Our target was a bacterial protein, the cytotoxic translational repressor of a toxin-antitoxin stability system.

Target sequence: MNWTIKITNKAAKQVDKLPKSAKATLLLLLRDIERNGPSTSGSWKNYGKLKGMIGDKRHCHLMKGKPTYVCCWEVIDKQVKLIEVYYVGTHEKAPY

Starting binder, a 64-residue minibinder: MTLKDLLKKILDQMDSTQIKEFKKELDKANKKIDKKSNSKSASKLISKIFADYISFIKEKLDNQ

Modelled complex:
């Protein structure tokens, strides 16, 4: 069964500001997570868990460049397979 | 919002020319992911992600 992805209103507004290449990568990333789960280490650049944070928070880079764009998500509940995307934006302003 | 809602939001902000360009960006991104690893899984993502929206996009383009 697929994972359920929820995107916060803040993150959805942040997506509007992405360049097209980052938007495309984001959609592929989120579909991959939806089908295969939140552990995407082999396919996605700089995937990792965010240490020192409350909750199971993870990230990866959407594209490198100036600026570098990243996506952050939290695994809310593994039993019901629920993930929340809470940040989509520059690496510089990422909440970690 | 859901992933389906996000896809709709992105496409609704685009005209037909921009949608054609965005399909090319998706193909580029998919090929880049395939090249690195897990290529079998990644190449199926485009057909699954856009199954409903490929039909919608084609209908919009045909009606111009």
């Amino acid at each position: 069964m697929n994972w359920t992805i929820k995107i916060t209103n803040k993150a959805a507004k942040q997506v509007d500001k992405l360049p097209k290449s980052a938007k495309a990568t984001l959609l592929l990333l989120l579909r991959d997570i939806e089908r295969n789960g939140p552990s995407t280490s082999g396919s996605w650049k700089n995937y990792g868990k965010l240490k020192g944070m409350i909750g199971d928070k993870r990230h990866c880079h959407l594209m490198k460049g100036k600026p570098t764009y990243v996506c952050c998500w939290e695994v809310i509940d593994k039993q019901v397979k629920l993930i929340e995307v809470y940040y989509v934006g520059t690496h510089e302003k990422a909440p970690y | 919002m859901t992933l389906k809602d996000l896809l709709k939001k992105i496409l609704d902000q685009m005209d037909s020319t921009q949608i054609k360009e965005f399909k090319k960006e998706l193909d580029k991104a998919n090929k880049k992911i395939d090249k690195k690893s897990n290529s079998k899984s990644a190449s199926k993502l485009i057909s699954k992600i856009f199954a409903d929206y490929i039909s919608f996009i084609k209908e919009k383009l045909d009606n111009q």

Every structure here, and every verdict on binding, came from a computer prediction; nothing was tested at the bench.

## Design 1: L7V and K58D

The first design carried two mutations in the binder, L7V in helix 1 and K58D in helix 3. It scored above the starting binder and became the reference. L7 had only grazed the target's L27, whereas V7 rested firmly against it. Position 58 had no lasting contact with the target before or after. Elsewhere, the binder's D52 formed a salt bridge with the target's R35, and the side chain of Y53 made an H-bond to the backbone of L27. Valine kept the nonpolar match to L27, which may have helped, but the two mutations came together and neither can take the credit.

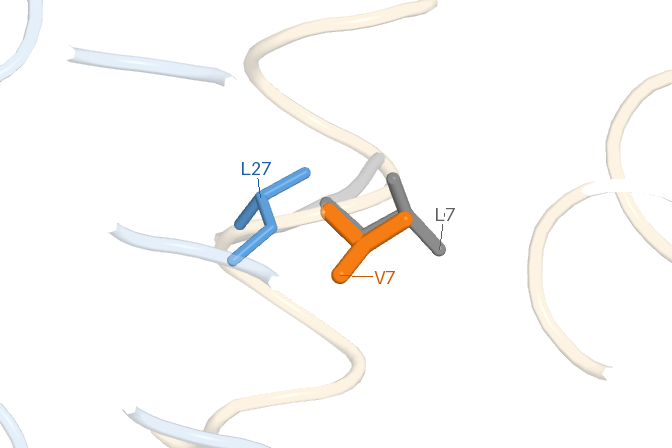
Close-up of L7V beside the target's L27, with the old side chain in gray, the new one in orange and the target in blue. Throughout, dashed lines are the polar contacts of just the one model drawn; the text follows the consensus of the predictions, so the two can differ.

## Design 2: F22I and I49Y

Next came F22I in helix 2 and I49Y in helix 3. Predicted binding was greatly reduced, so the reference stayed. F22 had covered the target's K23, A24 and L27; I22 touched only K20. Y49 kept R31 and gained R35, but gave up L28 and D32. Nearby, the binder's L26 and A29 both lost A24. A likely reason is size: isoleucine has less surface than phenylalanine to cover that patch. The design could not show how much of the loss belonged to each mutation.

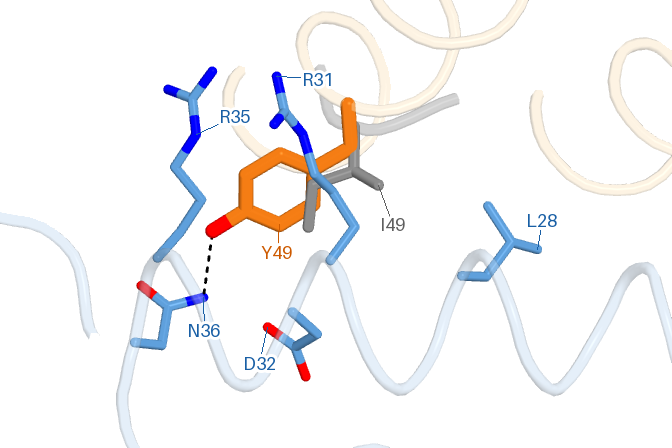
Close-up of I49Y with the target's L28, R31, D32, R35 and N36.

## Design 3: L3I, I33V and Y53F

This design combined L3I in helix 1, I33V in helix 2 and Y53F in helix 3. It scored below the reference and was dropped. I3 actually touched more of the target than L3 had, adding I5 and E34 to L30 and R31. V33 kept W44 but lost L28. F53 still lay against L27, L28 and R31, yet its H-bond to the backbone of L27 was gone. Phenylalanine has no hydroxyl group to make that bond, which plausibly contributed to the drop.

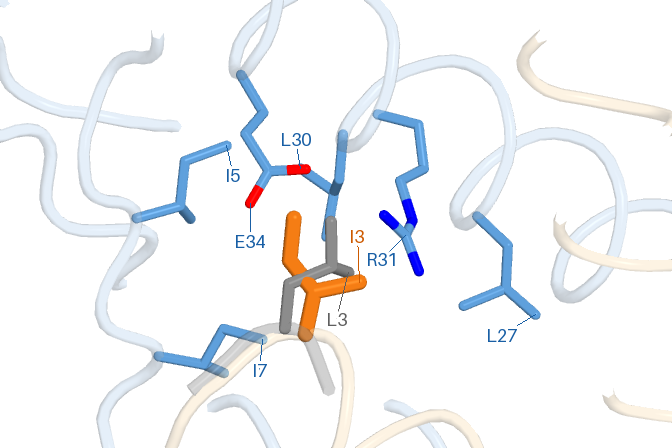
Close-up of L3I with the target's I5, I7, L27, L30, R31 and E34.

## Design 4: K9R and M14F

Here the mutations were K9R in helix 1 and M14F in the loop that follows it. Predicted binding was essentially unchanged, and the reference was kept. R9 held the salt bridge that K9 had made with the target's D16, and also touched A12. M14 had made no lasting contact, while F14 reached K20. Arginine and lysine are both positively charged, so either could be expected to pair with D16. The additional contacts brought no clear gain.

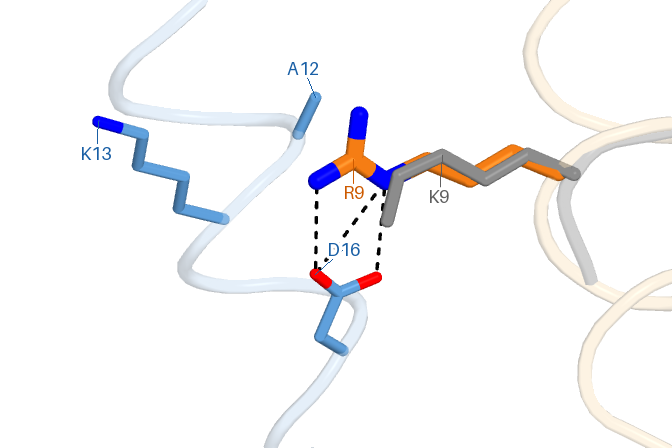
Close-up of K9R with the target's A12, K13 and D16.

## Design 5: L6F, E25D and L45F

L6F in helix 1, E25D in helix 2 and L45F in helix 3 were tried together. The design was predicted to destabilize the complex severely, and the reference stood. F6 touched far more than L6 had: A12, L26, L27 and L30 as well as I7 and V15. D25, however, only skimmed K20, where E25 had made a proper contact, and position 45 moved from N36 to R35. The binder's M1 also lost its packing against I7. Perhaps the bulkier ring at position 6 was poorly accommodated, but the contacts alone do not settle it.

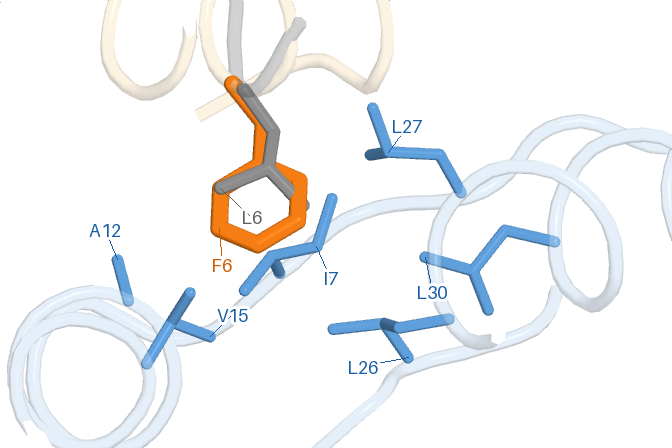
Close-up of L6F with the target's I7, A12, V15, L26, L27 and L30.

## Design 6: L3M and L26A

L3M in helix 1 was paired with L26A in helix 2. The result scored far below the reference, which did not change. M3 kept L30 and swapped R31 for L27. A26 made only faint contact with A24 and L28, both of which L26 had covered well. The binder's A29 lost A24, and Y53 lost both its H-bond to the backbone of L27 and its contact with R31. Alanine's small side chain probably left nonpolar surface uncovered at position 26, although L3M may have added to the damage.

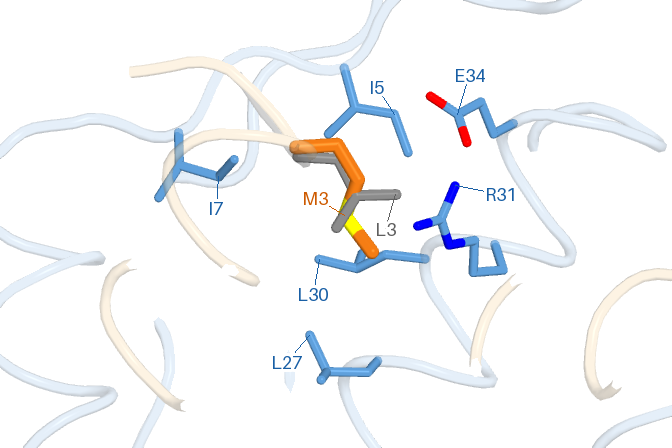
Close-up of L3M with the target's I5, I7, L27, L30, R31 and E34.

## Design 7: I10F and Y53F

The seventh design joined I10F in helix 1 to Y53F in helix 3. Predicted binding was reduced, and neither mutation was kept. F10 held on to V15 and L27 and added K23. F53 retained its three packing partners, L27, L28 and R31, but not the H-bond to the backbone of L27. The binder's Q13 also lost its H-bond to D16. Fewer polar links may explain the lower score, since nonpolar contact had, if anything, grown at position 10.

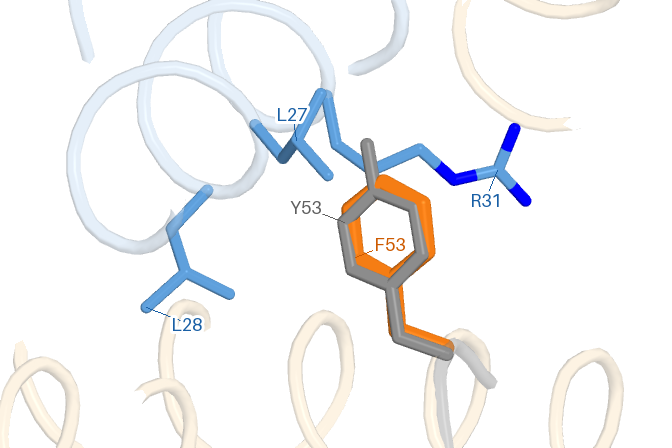
Close-up of Y53F with the target's L27, L28 and R31.

## Design 8: V7R, F22I and N38H

Three mutations arrived together: V7R in helix 1, F22I in helix 2 and N38H in a loop. The design scored far below the reference and went no further. R7 still touched L27 but sat near the target's R31, a pairing of like charges. I22 kept only A24 from the three residues F22 had covered. H38, by contrast, gained an H-bond to the backbone of G42 and packed beside S43. Charge repulsion at position 7 is one plausible cost, and the smaller side chain at 22 could be another.

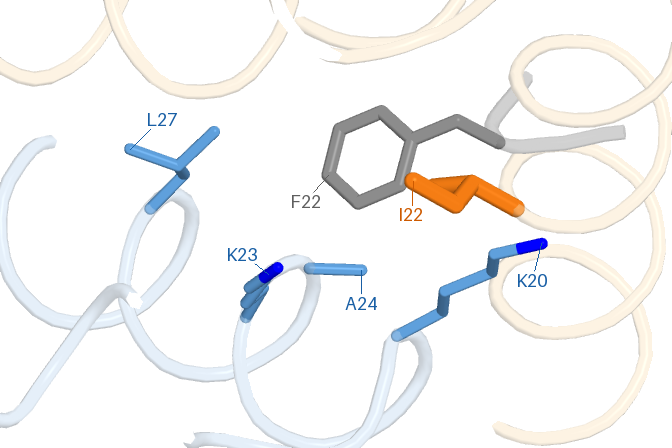
Close-up of F22I with the target's K20, K23, A24 and L27.

## Design 9: A29F and K48Y

A29F in helix 2 was tested with K48Y in helix 3. Predicted binding fell a long way, leaving the reference in place. A29 had rested on the target's A24; F29 left it for T25 and L28. Y48 made firmer contact with R35 than K48 had. Meanwhile the binder's I33 lost both L28 and W44. Phenylalanine is much larger than alanine, and it may have displaced neighboring contacts in helix 2.

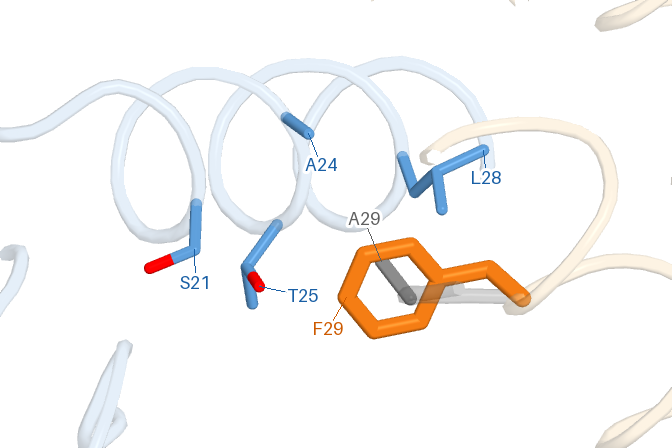
Close-up of A29F with the target's S21, A24, T25 and L28.

## Design 10: L45K and Y53D

Both mutations here were in helix 3: L45K and Y53D. The design scored below the reference and was set aside. K45 only brushed N36, which L45 had packed against. D53 formed a salt bridge with the target's R31, but the H-bond to the backbone of L27 disappeared, along with the contacts to L27 and L28. One new charge pair apparently did not make up for the lost nonpolar contact, though L45K may share the blame.

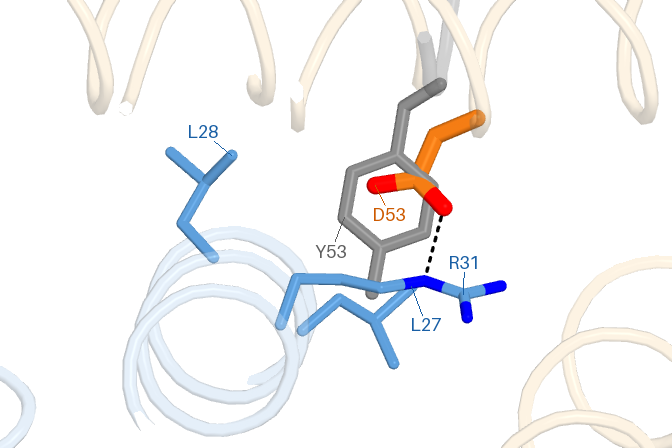
Close-up of Y53D with the target's L27, L28 and R31.

## Design 11: F22E and D52Y

F22E in helix 2 was combined with D52Y in helix 3. The complex was predicted to be strongly destabilized, so the reference held. E22 made only glancing contact with K23, A24 and L27. Y52 packed on R31 but lost the salt bridges D52 had made with R31 and R35. V7 also let go of L27, and Q13 lost its H-bond to D16. A charged side chain is a poor match for nonpolar A24 and L27, while tyrosine cannot replace the negative charge at 52. Their shares cannot be separated.

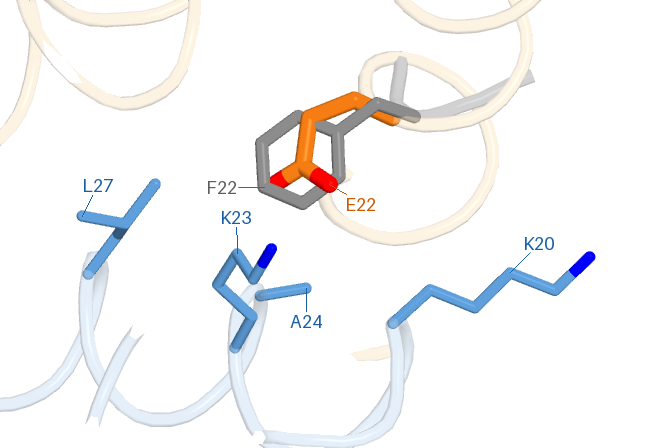
Close-up of F22E with the target's K20, K23, A24 and L27.

## Design 12: M14F, K36R and D52E

This design brought M14F in the loop after helix 1, K36R in helix 2 and D52E in helix 3. It scored far above the reference and replaced it, so all three mutations were carried forward. F14 touched K20, as did the binder's Q18 and F22. R36 packed on K45, which K36 had barely reached. E52 kept the salt bridge with R35 but not the one with R31. A29 lost A24, and I33 lost L28. Broader contact around K20 may have helped, but the contacts do not fully explain so large a gain.

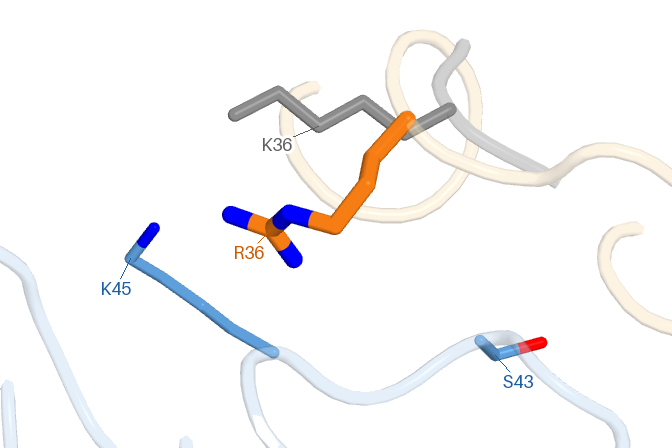
Close-up of K36R with the target's S43 and K45.

## Design 13: L26A, I49V and E52D

From the new reference came L26A in helix 2, with I49V and E52D in helix 3. Predicted binding was greatly reduced, and the mutations were discarded. A26 lost A24 and only grazed L28. V49 kept R31 and picked up R35, but lost L28 and D32. D52 no longer had the salt bridge with R35. Farther away, the binder's E21 lost its salt bridge with K20. All three replacements were smaller than the originals, which probably cost reach and coverage, but the design did not rank them.

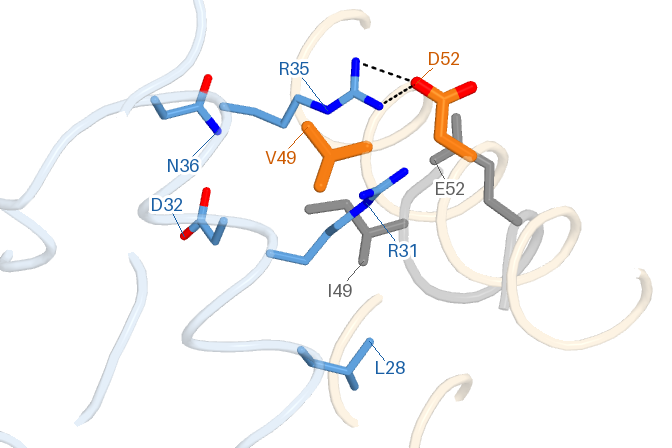
Close-up of I49V and E52D with the target's L28, R31, D32, R35 and N36.

## Design 14: K9R and Y53F

K9R in helix 1 returned, this time with Y53F in helix 3. The design scored far below the reference, which was retained. R9 again kept the salt bridge with D16 and added A12. F53 lost its H-bond to the backbone of L27 and its contact with R31. E52 gained a salt bridge with R31, while I49 lost L28. K9R had been nearly neutral beside M14F, so suspicion falls on the missing hydroxyl at position 53, without proof.

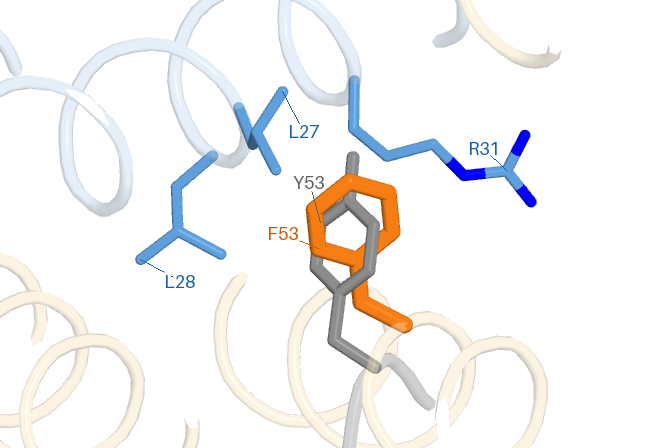
Close-up of Y53F with the target's L27, L28 and R31.

## Design 15: Q13S and Y53S

Serine was placed at two sites, Q13S in helix 1 and Y53S in helix 3. Predicted binding dropped sharply, and the reference remained. S13 lost the H-bond that Q13 had made to D16 and had no lasting contact at all. S53 lost the H-bond to the backbone of L27 and merely skimmed L27, L28 and R31. Serine is small and polar, so it likely could not supply tyrosine's nonpolar coverage. The loss at position 13 may also have counted.

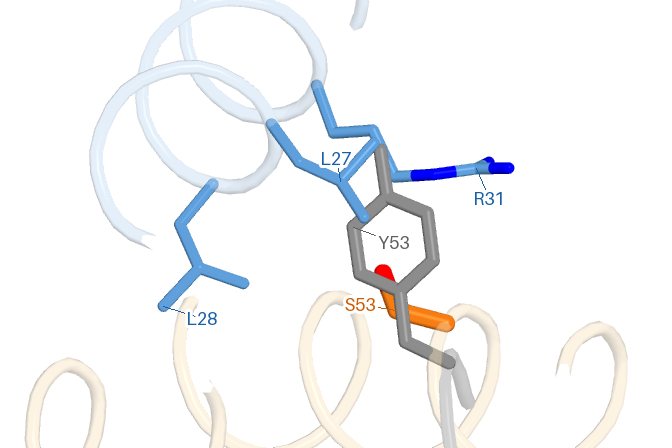
Close-up of Y53S with the target's L27, L28 and R31.

## Design 16: K9Q, R36G and I49V

K9Q in helix 1, R36G in helix 2 and I49V in helix 3 made up this design. It was predicted to destabilize the complex strongly and was not adopted. Q9 made H-bonds to D16 and to the backbone of A12, but being neutral it could not form the salt bridge of K9. G36, with no side chain to offer, hardly touched K45. V49 kept L28 and R31 and lost D32. Some contacts returned, including A29 with A24, yet they did not offset the losses, whose individual weights are unknown.

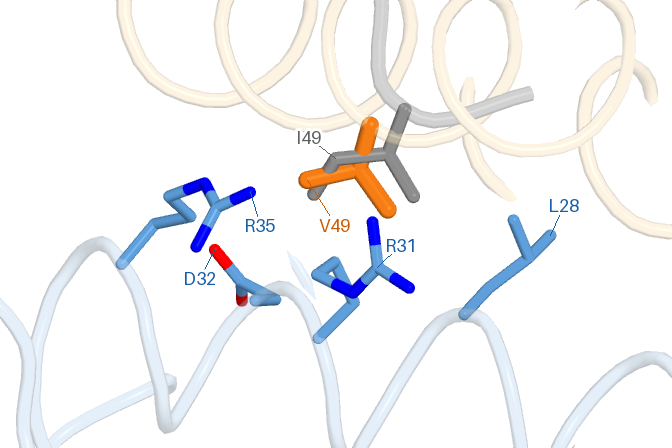
Close-up of I49V with the target's L28, R31, D32 and R35.

## Design 17: K4D and I33V

The next pair was K4D in helix 1 and I33V in helix 2. This design scored above the reference and took its place, with both mutations kept. K4 had made no lasting contact, whereas D4 formed a salt bridge with the target's R31. V33 stayed against W44, as I33 had. R36 now also touched S43 and W44, and I49 added R35. The opposite charges of D4 and R31 offer a plausible reason for the gain, though I33V was not tested apart from it.

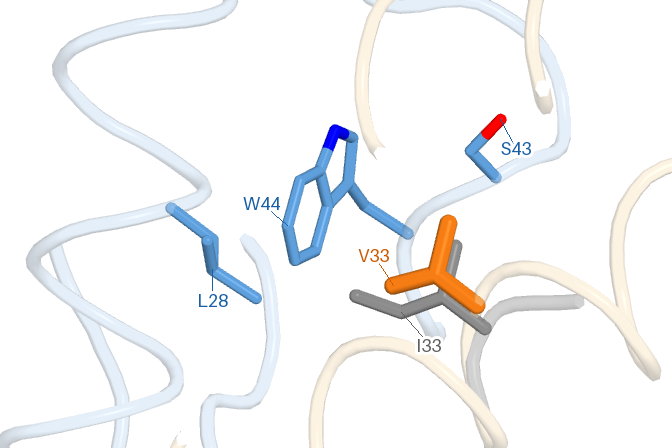
Close-up of I33V with the target's L28, S43 and W44.

## Design 18: L3M and F22M

L3M in helix 1 was tried with F22M in helix 2. The design scored far below the reference, which stayed as it was. M3 gained a backbone-backbone H-bond with I5 and kept L30 and R31, but lost its packing on I5 and E34. M22 held K23, A24 and L27 and gave up K20. These contact changes were modest beside the size of the drop. Methionine lacks phenylalanine's aromatic ring, which may have mattered at 22, but the contacts leave much unexplained.

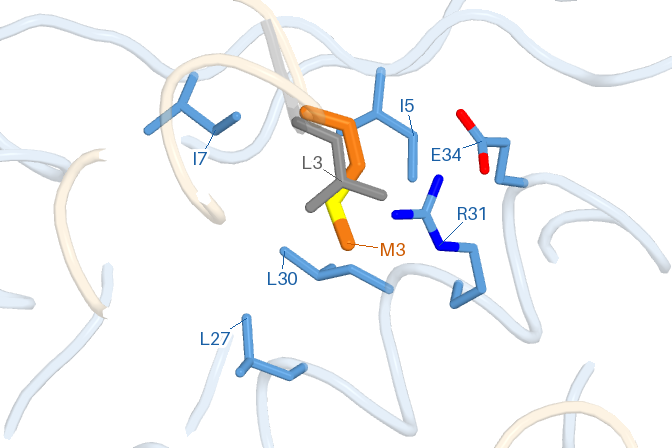
Close-up of L3M with the target's I5, I7, L27, L30, R31 and E34.

## Design 19: L3F and A29Y

The last design put aromatic residues at two sites, L3F in helix 1 and A29Y in helix 2. Predicted binding was far lower, and the reference survived. F3 kept every contact of L3 and added a backbone-backbone H-bond with I5. Y29 traded A24 for W44. The binder's F14, F22 and E25 all lost K20, and D4 came near E34, which carries the same charge. Tyrosine's bulk at position 29 may have disturbed helix 2, since position 3 showed no local loss.

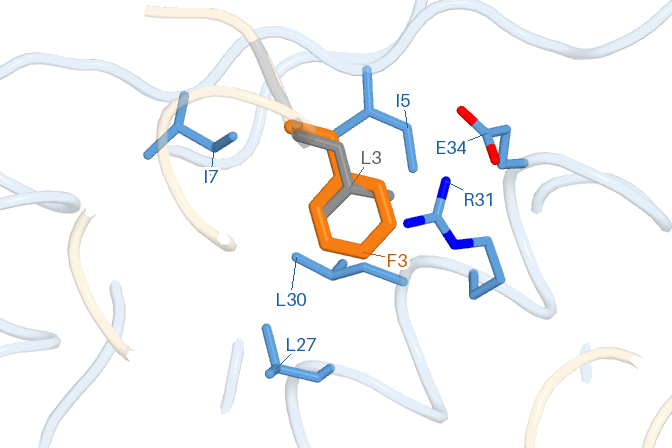
Close-up of L3F with the target's I5, I7, L27, L30, R31 and E34.

## The best design

The best design was the reference set by K4D and I33V, which also carried L7V, M14F, K36R, D52E and K58D. It scored far above the starting binder.

Final binder: MTLDDLVKKILDQFDSTQIKEFKKELDKANKKVDKRSNSKSASKLISKIFAEYISFIDEKLDNQ

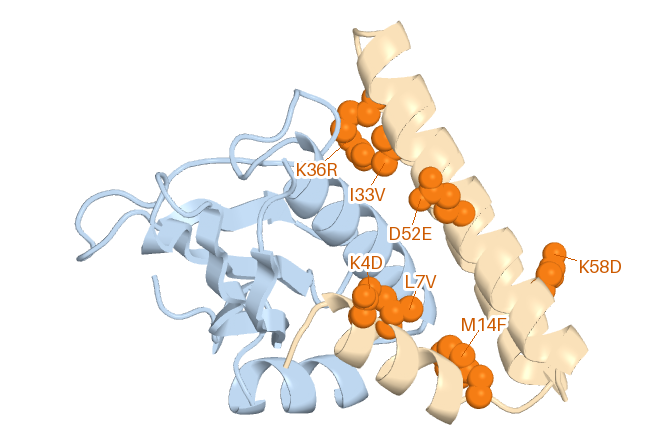
The whole final complex, with the target in pale blue, the binder in pale orange and the side chains that differ from the start as orange spheres.

## What this target wants from a binder

The predictions favor a nonpolar core facing the target's L27, L28 and A24. At position 22 they favor phenylalanine: isoleucine, methionine and glutamate all appeared in designs that scored far lower. Leucine is favored at 3 and 26, and isoleucine at 49. Position 29 seems to need a small residue, since both aromatic replacements came with large losses. Position 33 accepted valine in the best design. These lessons keep some doubt, because every design changed more than one residue.

Y53 appears to need both its ring and its hydroxyl. Phenylalanine, aspartate and serine each coincided with reduced predicted binding, and all lost the H-bond to the backbone of L27.

Around that core, the predictions favor matched charges: a positive residue at 9 facing D16, and acids at 4 and 52 facing R31 and R35. Phenylalanine at 14 and arginine at 36 belong to the best design, though neither was isolated. What to avoid is a positive charge at 7 near R31, small replacements for large nonpolar residues in the core, and the assumption that more contacts mean better binding. Several designs gained contacts and still scored far lower.